The surface covered by this binder combined exposed aromatic side chains on helices, a stretch of strands rich in acidic residues, and a loop bearing an arginine and an asparagine. It belonged to a polymerase beta nucleotidyltransferase domain-containing protein from Bacteroidota.

The target sequence, possibly one domain of that protein: MELLEANIEAIINLCQKHKVAKLYAFGSALNSGFNEESDVDFLVEFERHDISDFASNYFELQFALEDLLEREVDLIEYDAIRNPYFRDEVDETKELIYG

The starting binder, a nanobody: QVQLVESGGGLVQAGGSLRLSCAASGRIYKIYEMGWYRQAPGKQRELVAAIVLASMIFYGDFVKGRFTISRGNAKNTVYLQMNSLSVEDTAVYYCAAEGVAFSDDGYTLHEAYEYWGQGTQVTVSS

Folding the sequences together gives this model.
């Protein structure tokens, strides 16, 4: 997606700062209607052992991505997904952004 | 701290319809997924239907187009319209949600939480 490609250096820097192991985009790949008002959906895996305050780290990353991309961002921890149909969908459609 | 309240279960004849509803309350920041699971005696709990994020909808394979999940005007409410019910649909139906909630004392975001309702019995007679 062109939005992510245009901001890829900043996204990489944020991932490094916030101890992200892997970041994926998803959701929008199934919707040809993506536009300037669409949310951006990410899946994240963190290097948790490197993070002293997980809640603050999570929150700061989400807001930084929203500020960078100028839209709402859904940041979902991959390991927290319990719906097997949702997990299958993201596993088939996710695109690696960092890691 | 987050509570899910189900309603709409009951006894229905085969071929009939029921509509379940669930409302979430409490100090909620965001619900990422909300939907329904069911469990019949002696069986594993299984997904019936869920809405994930803005508009992703998933149904269990057994639904086969008979059930429809929808969102209420407030995003913390979901409905399950169940049509063409059969005896195999007899189970306890649980509302479930996954999301982020505020702590009791503050505005701090926490990791995703998984919440379950008490369940509502659906019984389909032949």
């Amino acid at each position: 997606m062109e939005l992510l490609e245009a901001n890829i250096e900043a996204i990489i820097n944020l991932c490094q700062k916030h101890k992200v192991a892997k970041l994926y985009a998803f959701g929008s790949a199934l919707n040809s209607g993506f536009n300037e008002e669409s949310d951006v959906d990410f899946l994240v895996e963190f290097e948790r052992h490197d993070i002293s305050d997980f809640a603050s780290n999570y929150f700061e990353l989400q807001f930084a991505l929203e500020d960078l991309l100028e839209r709402e961002v859904d940041l979902i921890e991959y390991d927290a997904i319990r719906n097997p149909y949702f997990r299958d969908e993201v596993d088939e459609t996710k695109e690696l952004i960092y890691g | 701290q987050v509570q899910l309240v189900e309603s709409g279960g009951g006894l229905v004849q085969a071929g009939g319809s029921l509509r379940l509803s669930c409302a979430a309350s409490g100090r909620i920041y965001k619900i990422y997924e909300m939907g329904w699971y069911r469990q019949a005696p002696g069986k594993q709990r299984e997904l019936v239907a869920a809405i994930v994020l803005a508009s992703m909808i998933f149904y269990g394979d057994f639904v086969k187009g008979r059930f429809t999940i929808s969102r209420g005007n407030a995003k913390n409410t979901v409905y399950l319209q169940m049509n063409s019910l059969s005896v195999e649909d007899t189970a306890v139906y649980y509302c479930a949600a996954e999301g982020v909630a505020f702590s009791d004392d503050g505005y701090t975001l926490h990791e995703a939480y998984e919440y379950w309702g008490q369940g509502t019995q659906v019984t389909v007679s032949s």

Every structure and binding effect here came from computation, not from experiment. Positions were numbered sequentially along each chain, without an antibody scheme, and edits were always in the binder. Each mutant was built on the current lead, initially the starting nanobody, and compared with it.

## Mutant 1

Changing Y to G at position 59 and T to D at position 108 was predicted to be harmful, so the starting design stayed. In CDR2, Y59 had only grazed target Y85, and in CDR3, T108 had no stable partner. The mutant could not be placed reliably on the target, and such sparse contacts did not explain why.

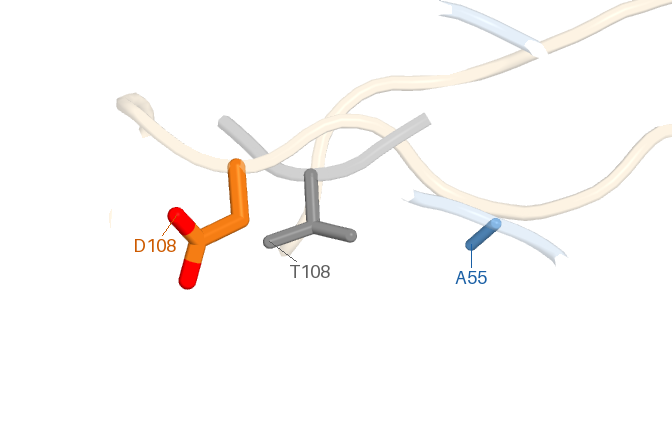
T to D at position 108 near target A55, with the old side chain gray, the new one orange and the target blue. Throughout, dashed lines are the polar contacts of just the one model drawn; the discussion ignores those that don't recur across predictions.

## Mutant 2

With H to R at position 110 and E to P at position 111, both in CDR3, the modelled interaction got stronger, and this became the current lead. Binder E111 had formed a salt bridge with target R48 and rested on target F54, but it also lay near the like charge of target E77. Proline instead nestled against target F54, A55, Y58 and F59. Binder R110 brushed target F59, where histidine had made no lasting contact. Relieving repulsion and covering an aromatic patch probably outweighed the lost salt bridge, although the edits were not separated.

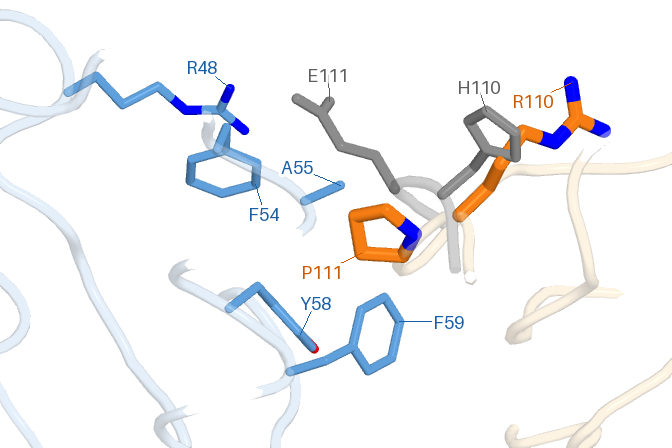
E to P at position 111 and H to R at position 110, with target R48, F54, A55, Y58 and F59.

## Mutant 3

Together, E to Q at position 98, R to G at position 110 and P to S at position 111 were predicted to be harmless but no improvement, and were not kept. Serine gave up the proline's aromatic contacts. Elsewhere in CDR3, Q98 hydrogen-bonded to the backbone of target A80 and R82, which E98 had hardly reached. The gain may have offset the loss.

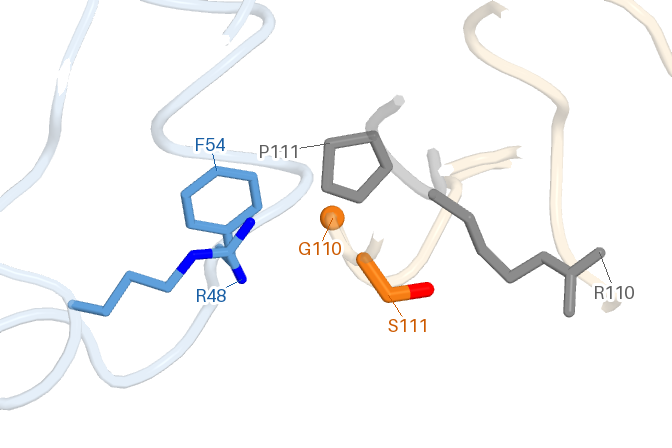
P to S at position 111 and R to G at position 110 near target R48 and F54, with the old binder laid onto the new pose.

## Mutant 4

This mutant carried K to G at position 30, F to H at position 58, L to I at position 109 and P to A at position 111. It underperformed badly in silico and was dropped, with no dependable pose. In the current lead, CDR1's K30 paired with target D74, CDR2's F58 lay against target Y85, F86 and E89, and both CDR3 residues met target F59. Disturbing all three loops at once probably removed too much support.

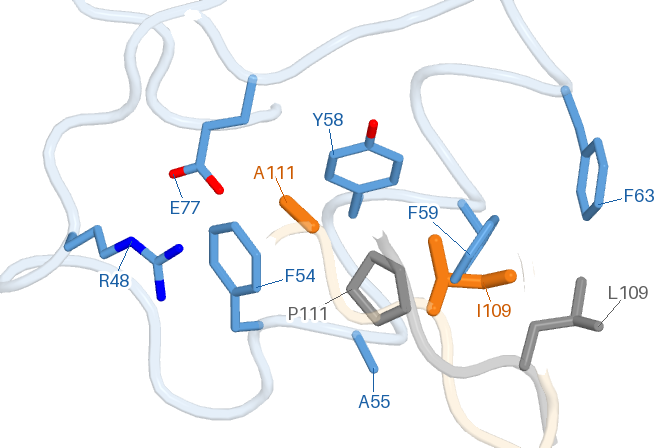
P to A at position 111 and L to I at position 109, laid onto the earlier pose near target F54, Y58 and F59.

## Mutant 5

Y to K at position 32 and A to K at position 54 were computed to be favorable, and both were carried forward. In CDR1, K32 kept the tyrosine's contact with target I76 and added hydrogen bonds to target Y58 and the backbone of target L75. In CDR2, the previously unengaged position 54 formed a salt bridge with target D39. Binder L53 lost its packing against target I76. Lysine plausibly suited this acidic region because its long chain could pack while its positive tip reached polar partners.

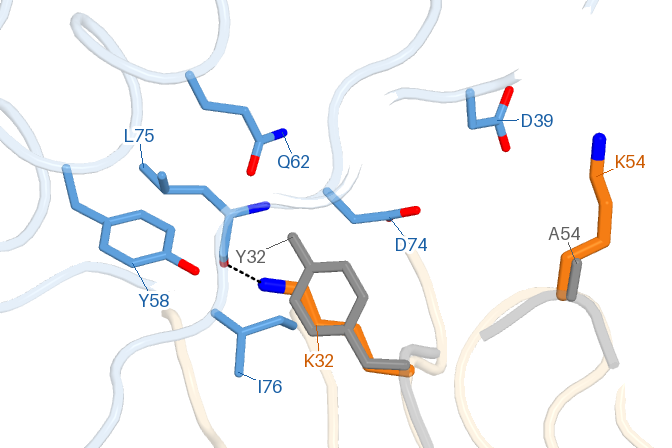
Y to K at position 32 and A to K at position 54, with target D39, Y58, L75 and I76.

## Mutant 6

E to Y at position 33 and V to F at position 52 made the nanobody far less likely to bind, by the model, and were discarded. Binder E33 had hydrogen-bonded to target N83, while V52 sat against target F86. No trustworthy pose emerged, but the larger rings may have crowded a closely fitted region.

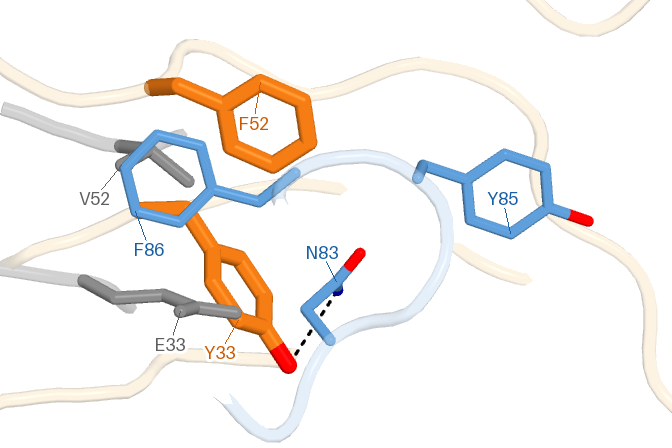
V to F at position 52 and E to Y at position 33, with target N83, Y85 and F86.

## Mutant 7

After M to L at position 56 and E to Y at position 98, the modelled interaction got weaker, and the current lead stood. Binder M56 had packed against target F86, which the shorter, branched leucine only skimmed. Binder E98, by now in a salt bridge with target R82, gave way to a ring resting on target A80. Either change could have contributed.

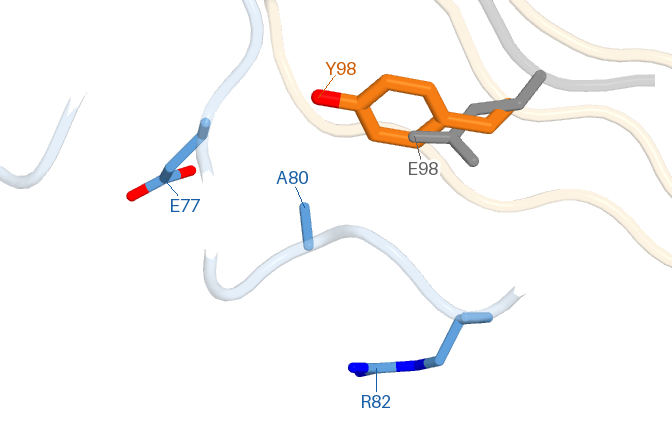
E to Y at position 98, with target E77, A80 and R82.

## Mutant 8

K to H at position 32 with E to Q at position 98 performed about the same in silico and was not adopted. Histidine lost the lysine's hydrogen bonds and only grazed target D74, L75 and I76. Glutamine exchanged the salt bridge to target R82 for a hydrogen bond to the backbone of target A80, and binder L53 regained target I76. These trades apparently balanced.

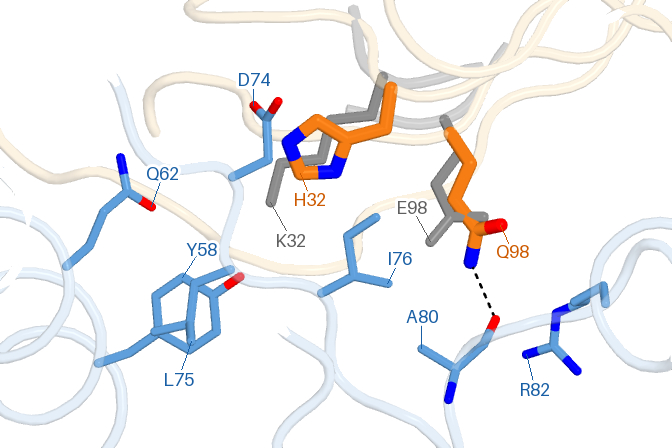
K to H at position 32 and E to Q at position 98, with target Y58, L75, I76, A80 and R82.

## Mutant 9

Y to E at position 59 and L to H at position 109 were computed to be strongly unfavorable and were left behind. Binder E59 brushed target Y85 as tyrosine had, but H109 lost the leucine's packing on target F59. Framework residue D61 also lost its backbone hydrogen bond and packing with target Y85, and P111 lost target A55. New contacts from binder Y29 to target F59 and binder L53 to target I76 seemingly could not compensate.

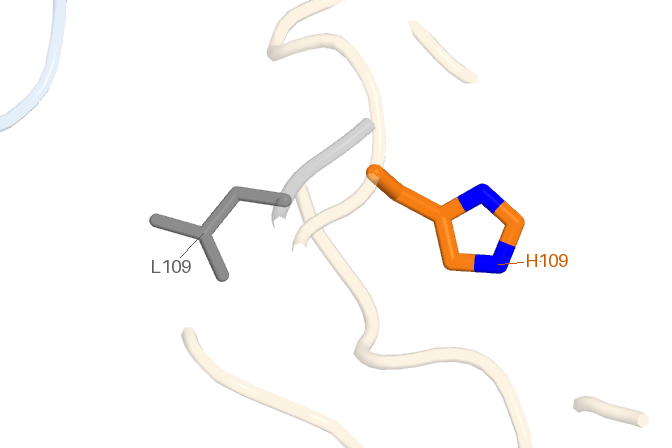
L to H at position 109, with the old binder laid onto the new pose and no target residue close enough to draw.

## Mutant 10

The combination of K to H at position 32, R to K at position 110 and P to L at position 111 was predicted to be harmful and was not kept. Histidine again lacked the lysine's hydrogen bonds, and K110 found no stable partner. Binder L111 met target F54 and Y58, where proline had covered target A55, Y58 and F59. Binder Y29 and L53 gained packing, but E98 lost its salt bridge to target R82. The polar losses may have tipped the balance.

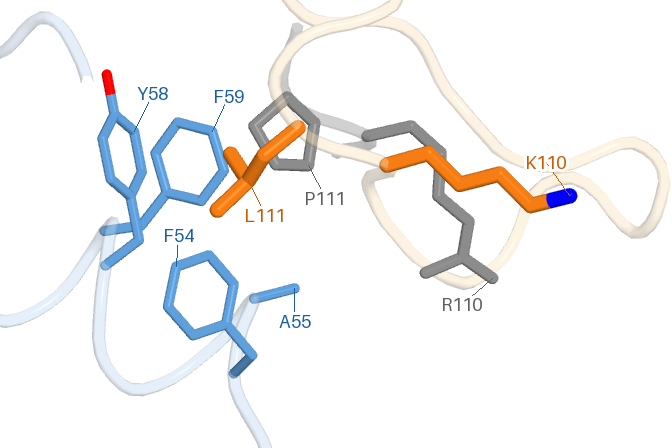
P to L at position 111 and R to K at position 110, with target F54, A55, Y58 and F59.

## Mutant 11

With E to Q at position 33 and F to V at position 58, the modelled interaction got much weaker, leaving the current lead in place. The original residues had engaged target N83, Y85, F86 and E89, and the mutant had no reliable pose. Valine was probably too small to replace the ring, though removing the charge at position 33 could also have mattered.

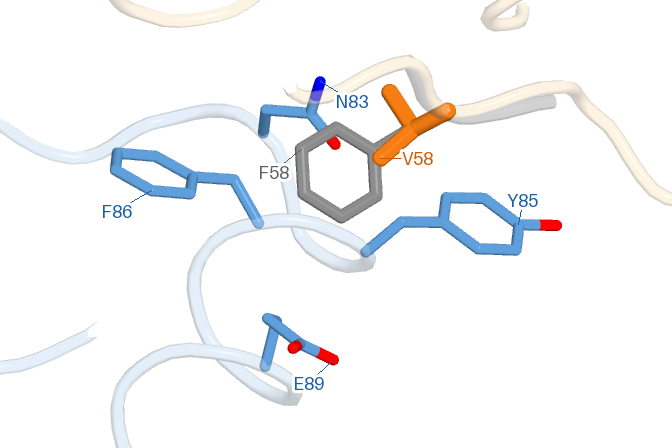
F to V at position 58, with target N83, Y85, F86 and E89.

## Mutant 12

Here the edits were K to P at position 30, L to I at position 53 and Y to I at position 59. The mutant underperformed severely in silico and was set aside, its placement uncertain. Proline could not reproduce the salt bridge to target D74, and isoleucine's different branching may have spoiled the fit of position 53 against target F26 and D74. Binder Y59 had made only a glancing contact with target Y85.

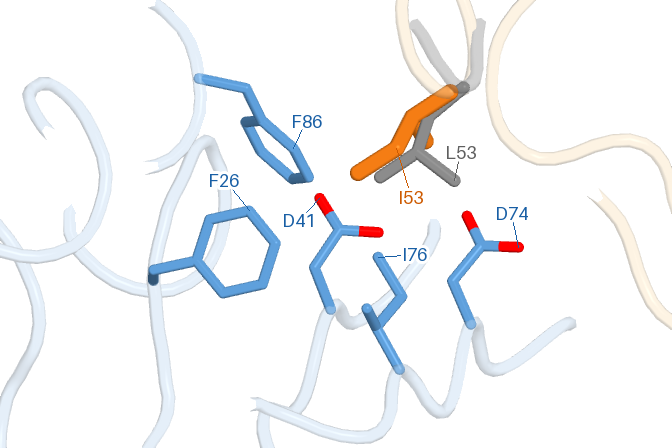
L to I at position 53, with target F26, D41, D74, I76 and F86.

## Mutant 13

K to R at position 30, T to P at position 108 and L to T at position 109 made the nanobody more likely to bind, by the model, and it became the current lead. Position 30 switched its salt bridge from target D74 to target E66. Binder P108, at a previously idle position, took over packing on target F59 as T109 eased away. Binder L53 gained target F86 and K54 gained a salt bridge with target E72, while P111 lost target A55. Proline may also have steadied CDR3, but no edit could be credited alone.

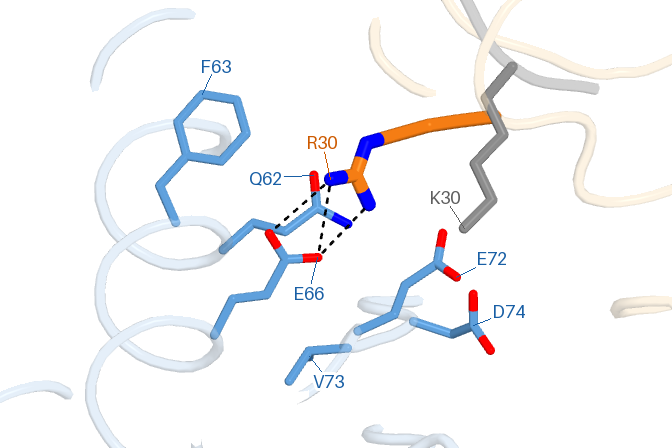
K to R at position 30, with target E66, E72 and D74.

## Mutant 14

A to P at position 112 and E to D at position 114 were computed to be unfavorable and were not retained. In CDR3, D114 preserved the glutamate's packing and salt bridge with target R82, which binder W116 now also touched. Position 112 went from grazing target A80 to packing on target Y58, while binder P111 moved from target Y58 and F59 to target F54 and A55. Adjacent prolines may have reshaped the loop at a cost.

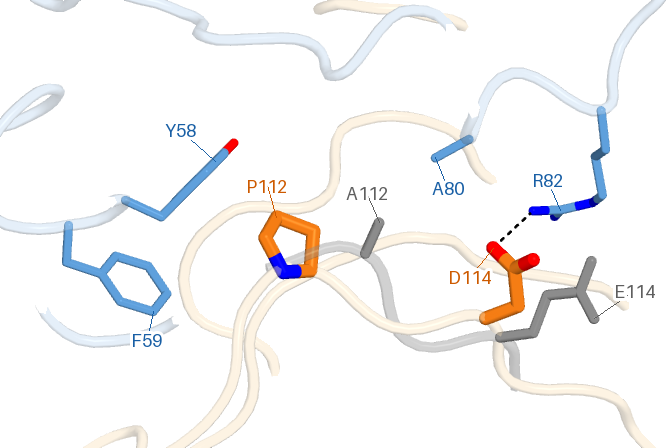
E to D at position 114 and A to P at position 112, with target Y58, F59, A80 and R82.

## Mutant 15

R to G at position 30, P to I at position 108, T to G at position 109 and R to M at position 110 were predicted to be very harmful and were dropped. The pose shifted, and G30 lost the salt bridge to target E66. Binder I108 reached target R48, F54 and Y58, while G109 and M110 made only faint contacts. Position 108 left target F59, and P111 left target Y58 and F59. These losses probably outweighed gains such as a salt bridge from binder K32 to target D74.

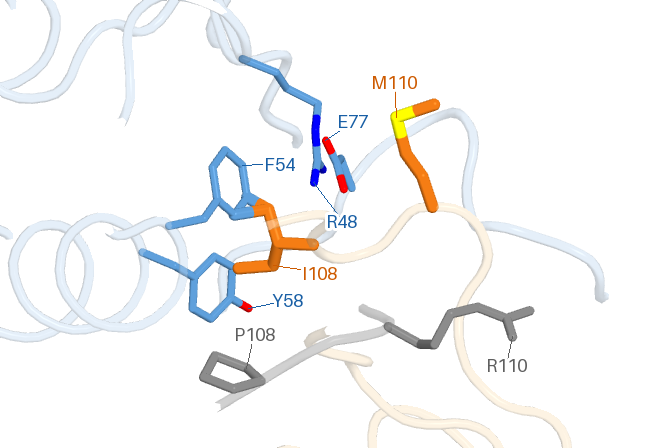
P to I at position 108 and R to M at position 110 near target R48, F54, Y58 and E77, with the old binder laid onto the new pose.

## Mutant 16

Bearing Y to H at position 59, T to L at position 109 and P to S at position 111, this mutant underperformed in silico and went no further. Positions 59 and 109 still touched the target only lightly. Serine kept target Y58 and hydrogen-bonded to target E77, but lost target F59. Binder L53 also lost target F86, and E98 its salt bridge to target R82. The new hydrogen bond apparently did not repay these losses.

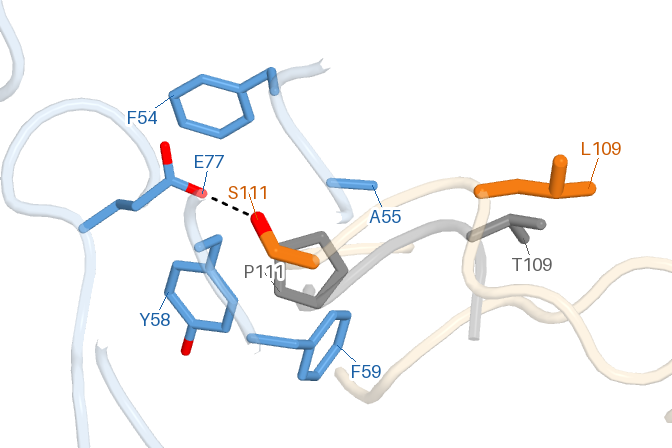
P to S at position 111 and T to L at position 109, with target A55, Y58, F59 and E77.

## Mutant 17

Following R to F at position 30, A to W at position 50, F to Y at position 58 and E to D at position 98, the modelled interaction got far weaker, and the current lead held. No credible pose remained. Phenylalanine could not keep the salt bridge to target E66, and tryptophan added bulk where CDR2's A50 had just reached target N83. The subtler edits may also have disturbed contacts around target Y85 and R82.

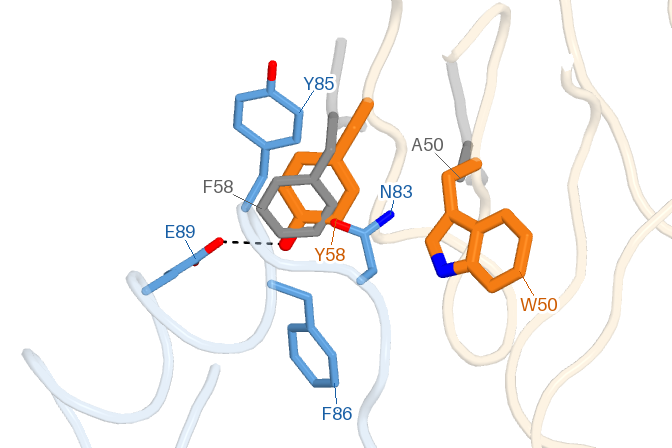
F to Y at position 58 and A to W at position 50, with target N83, Y85, F86 and E89.

## Mutant 18

R to K at position 30, E to Q at position 98, F to K at position 102 and E to D at position 114 were predicted to be helpful, and all were kept. Binder K30 returned from target E66 to target D74, and Q98 traded the salt bridge with target R82 for a hydrogen bond to the backbone of target A80. Binder D114 still paired with target R82, position 102 had no stable contact before or after, and L53 lost target F86. These contacts did not clearly explain the gain, though added positive charge may have suited the acidic target.

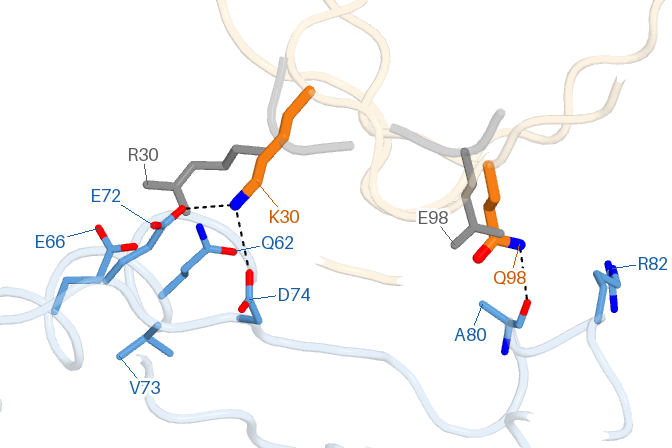
R to K at position 30 and E to Q at position 98, with target E66, D74, A80 and R82.

## The resulting design

Mutant 18, built through mutants 2, 5 and 13, was the best overall. It far outperformed the starting nanobody in silico and had a confidently predicted interface.

Its sequence: QVQLVESGGGLVQAGGSLRLSCAASGRIYKIKEMGWYRQAPGKQRELVAAIVLKSMIFYGDFVKGRFTISRGNAKNTVYLQMNSLSVEDTAVYYCAAQGVAKSDDGYPTRPAYDYWGQGTQVTVSS

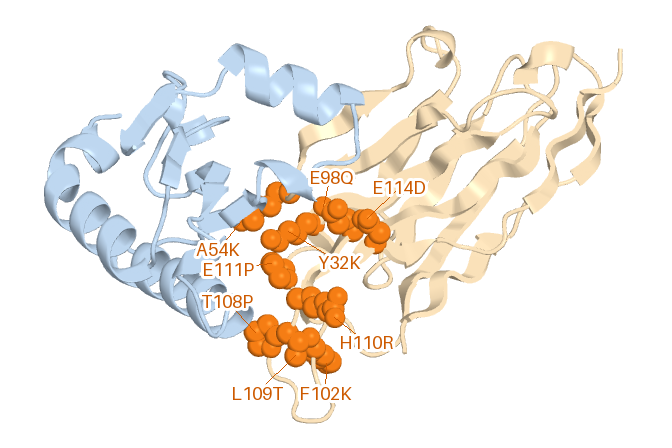
The whole final complex, with the target pale blue, the binder pale orange and side chains that differ from the start as orange spheres.

The predictions favored positive, flexible side chains facing the target's acidic strands and nearby loops. Binder K30 paired with target D74 and binder K54 with target D39, while K32 combined packing with hydrogen bonds. Arginine also served at position 30, whereas every mutant with an uncharged residue there fared far worse, always alongside other edits.

On the aromatic patches, the predictions favored closely fitted nonpolar side chains. Binder V100, P108 and P111 gathered on target F59, with P111 also covering target F54 and Y58. Binder L47, V52, M56 and F58 covered target Y85 and F86, and binder L53 met target F26. Polar residues completed the interface: binder E33 at target N83, binder D61 at target Y85, binder Q98 at the backbone of target A80, and an acid at position 114 for target R82.

The modelled results argued against extra bulk at binder positions 33, 50 and 52, against replacing binder F58 or Y59, and against CDR3 changes that pulled packing off target F59 without making up for it. Because those warnings all came from combined edits, they identified regions to treat carefully more firmly than they identified any single residue.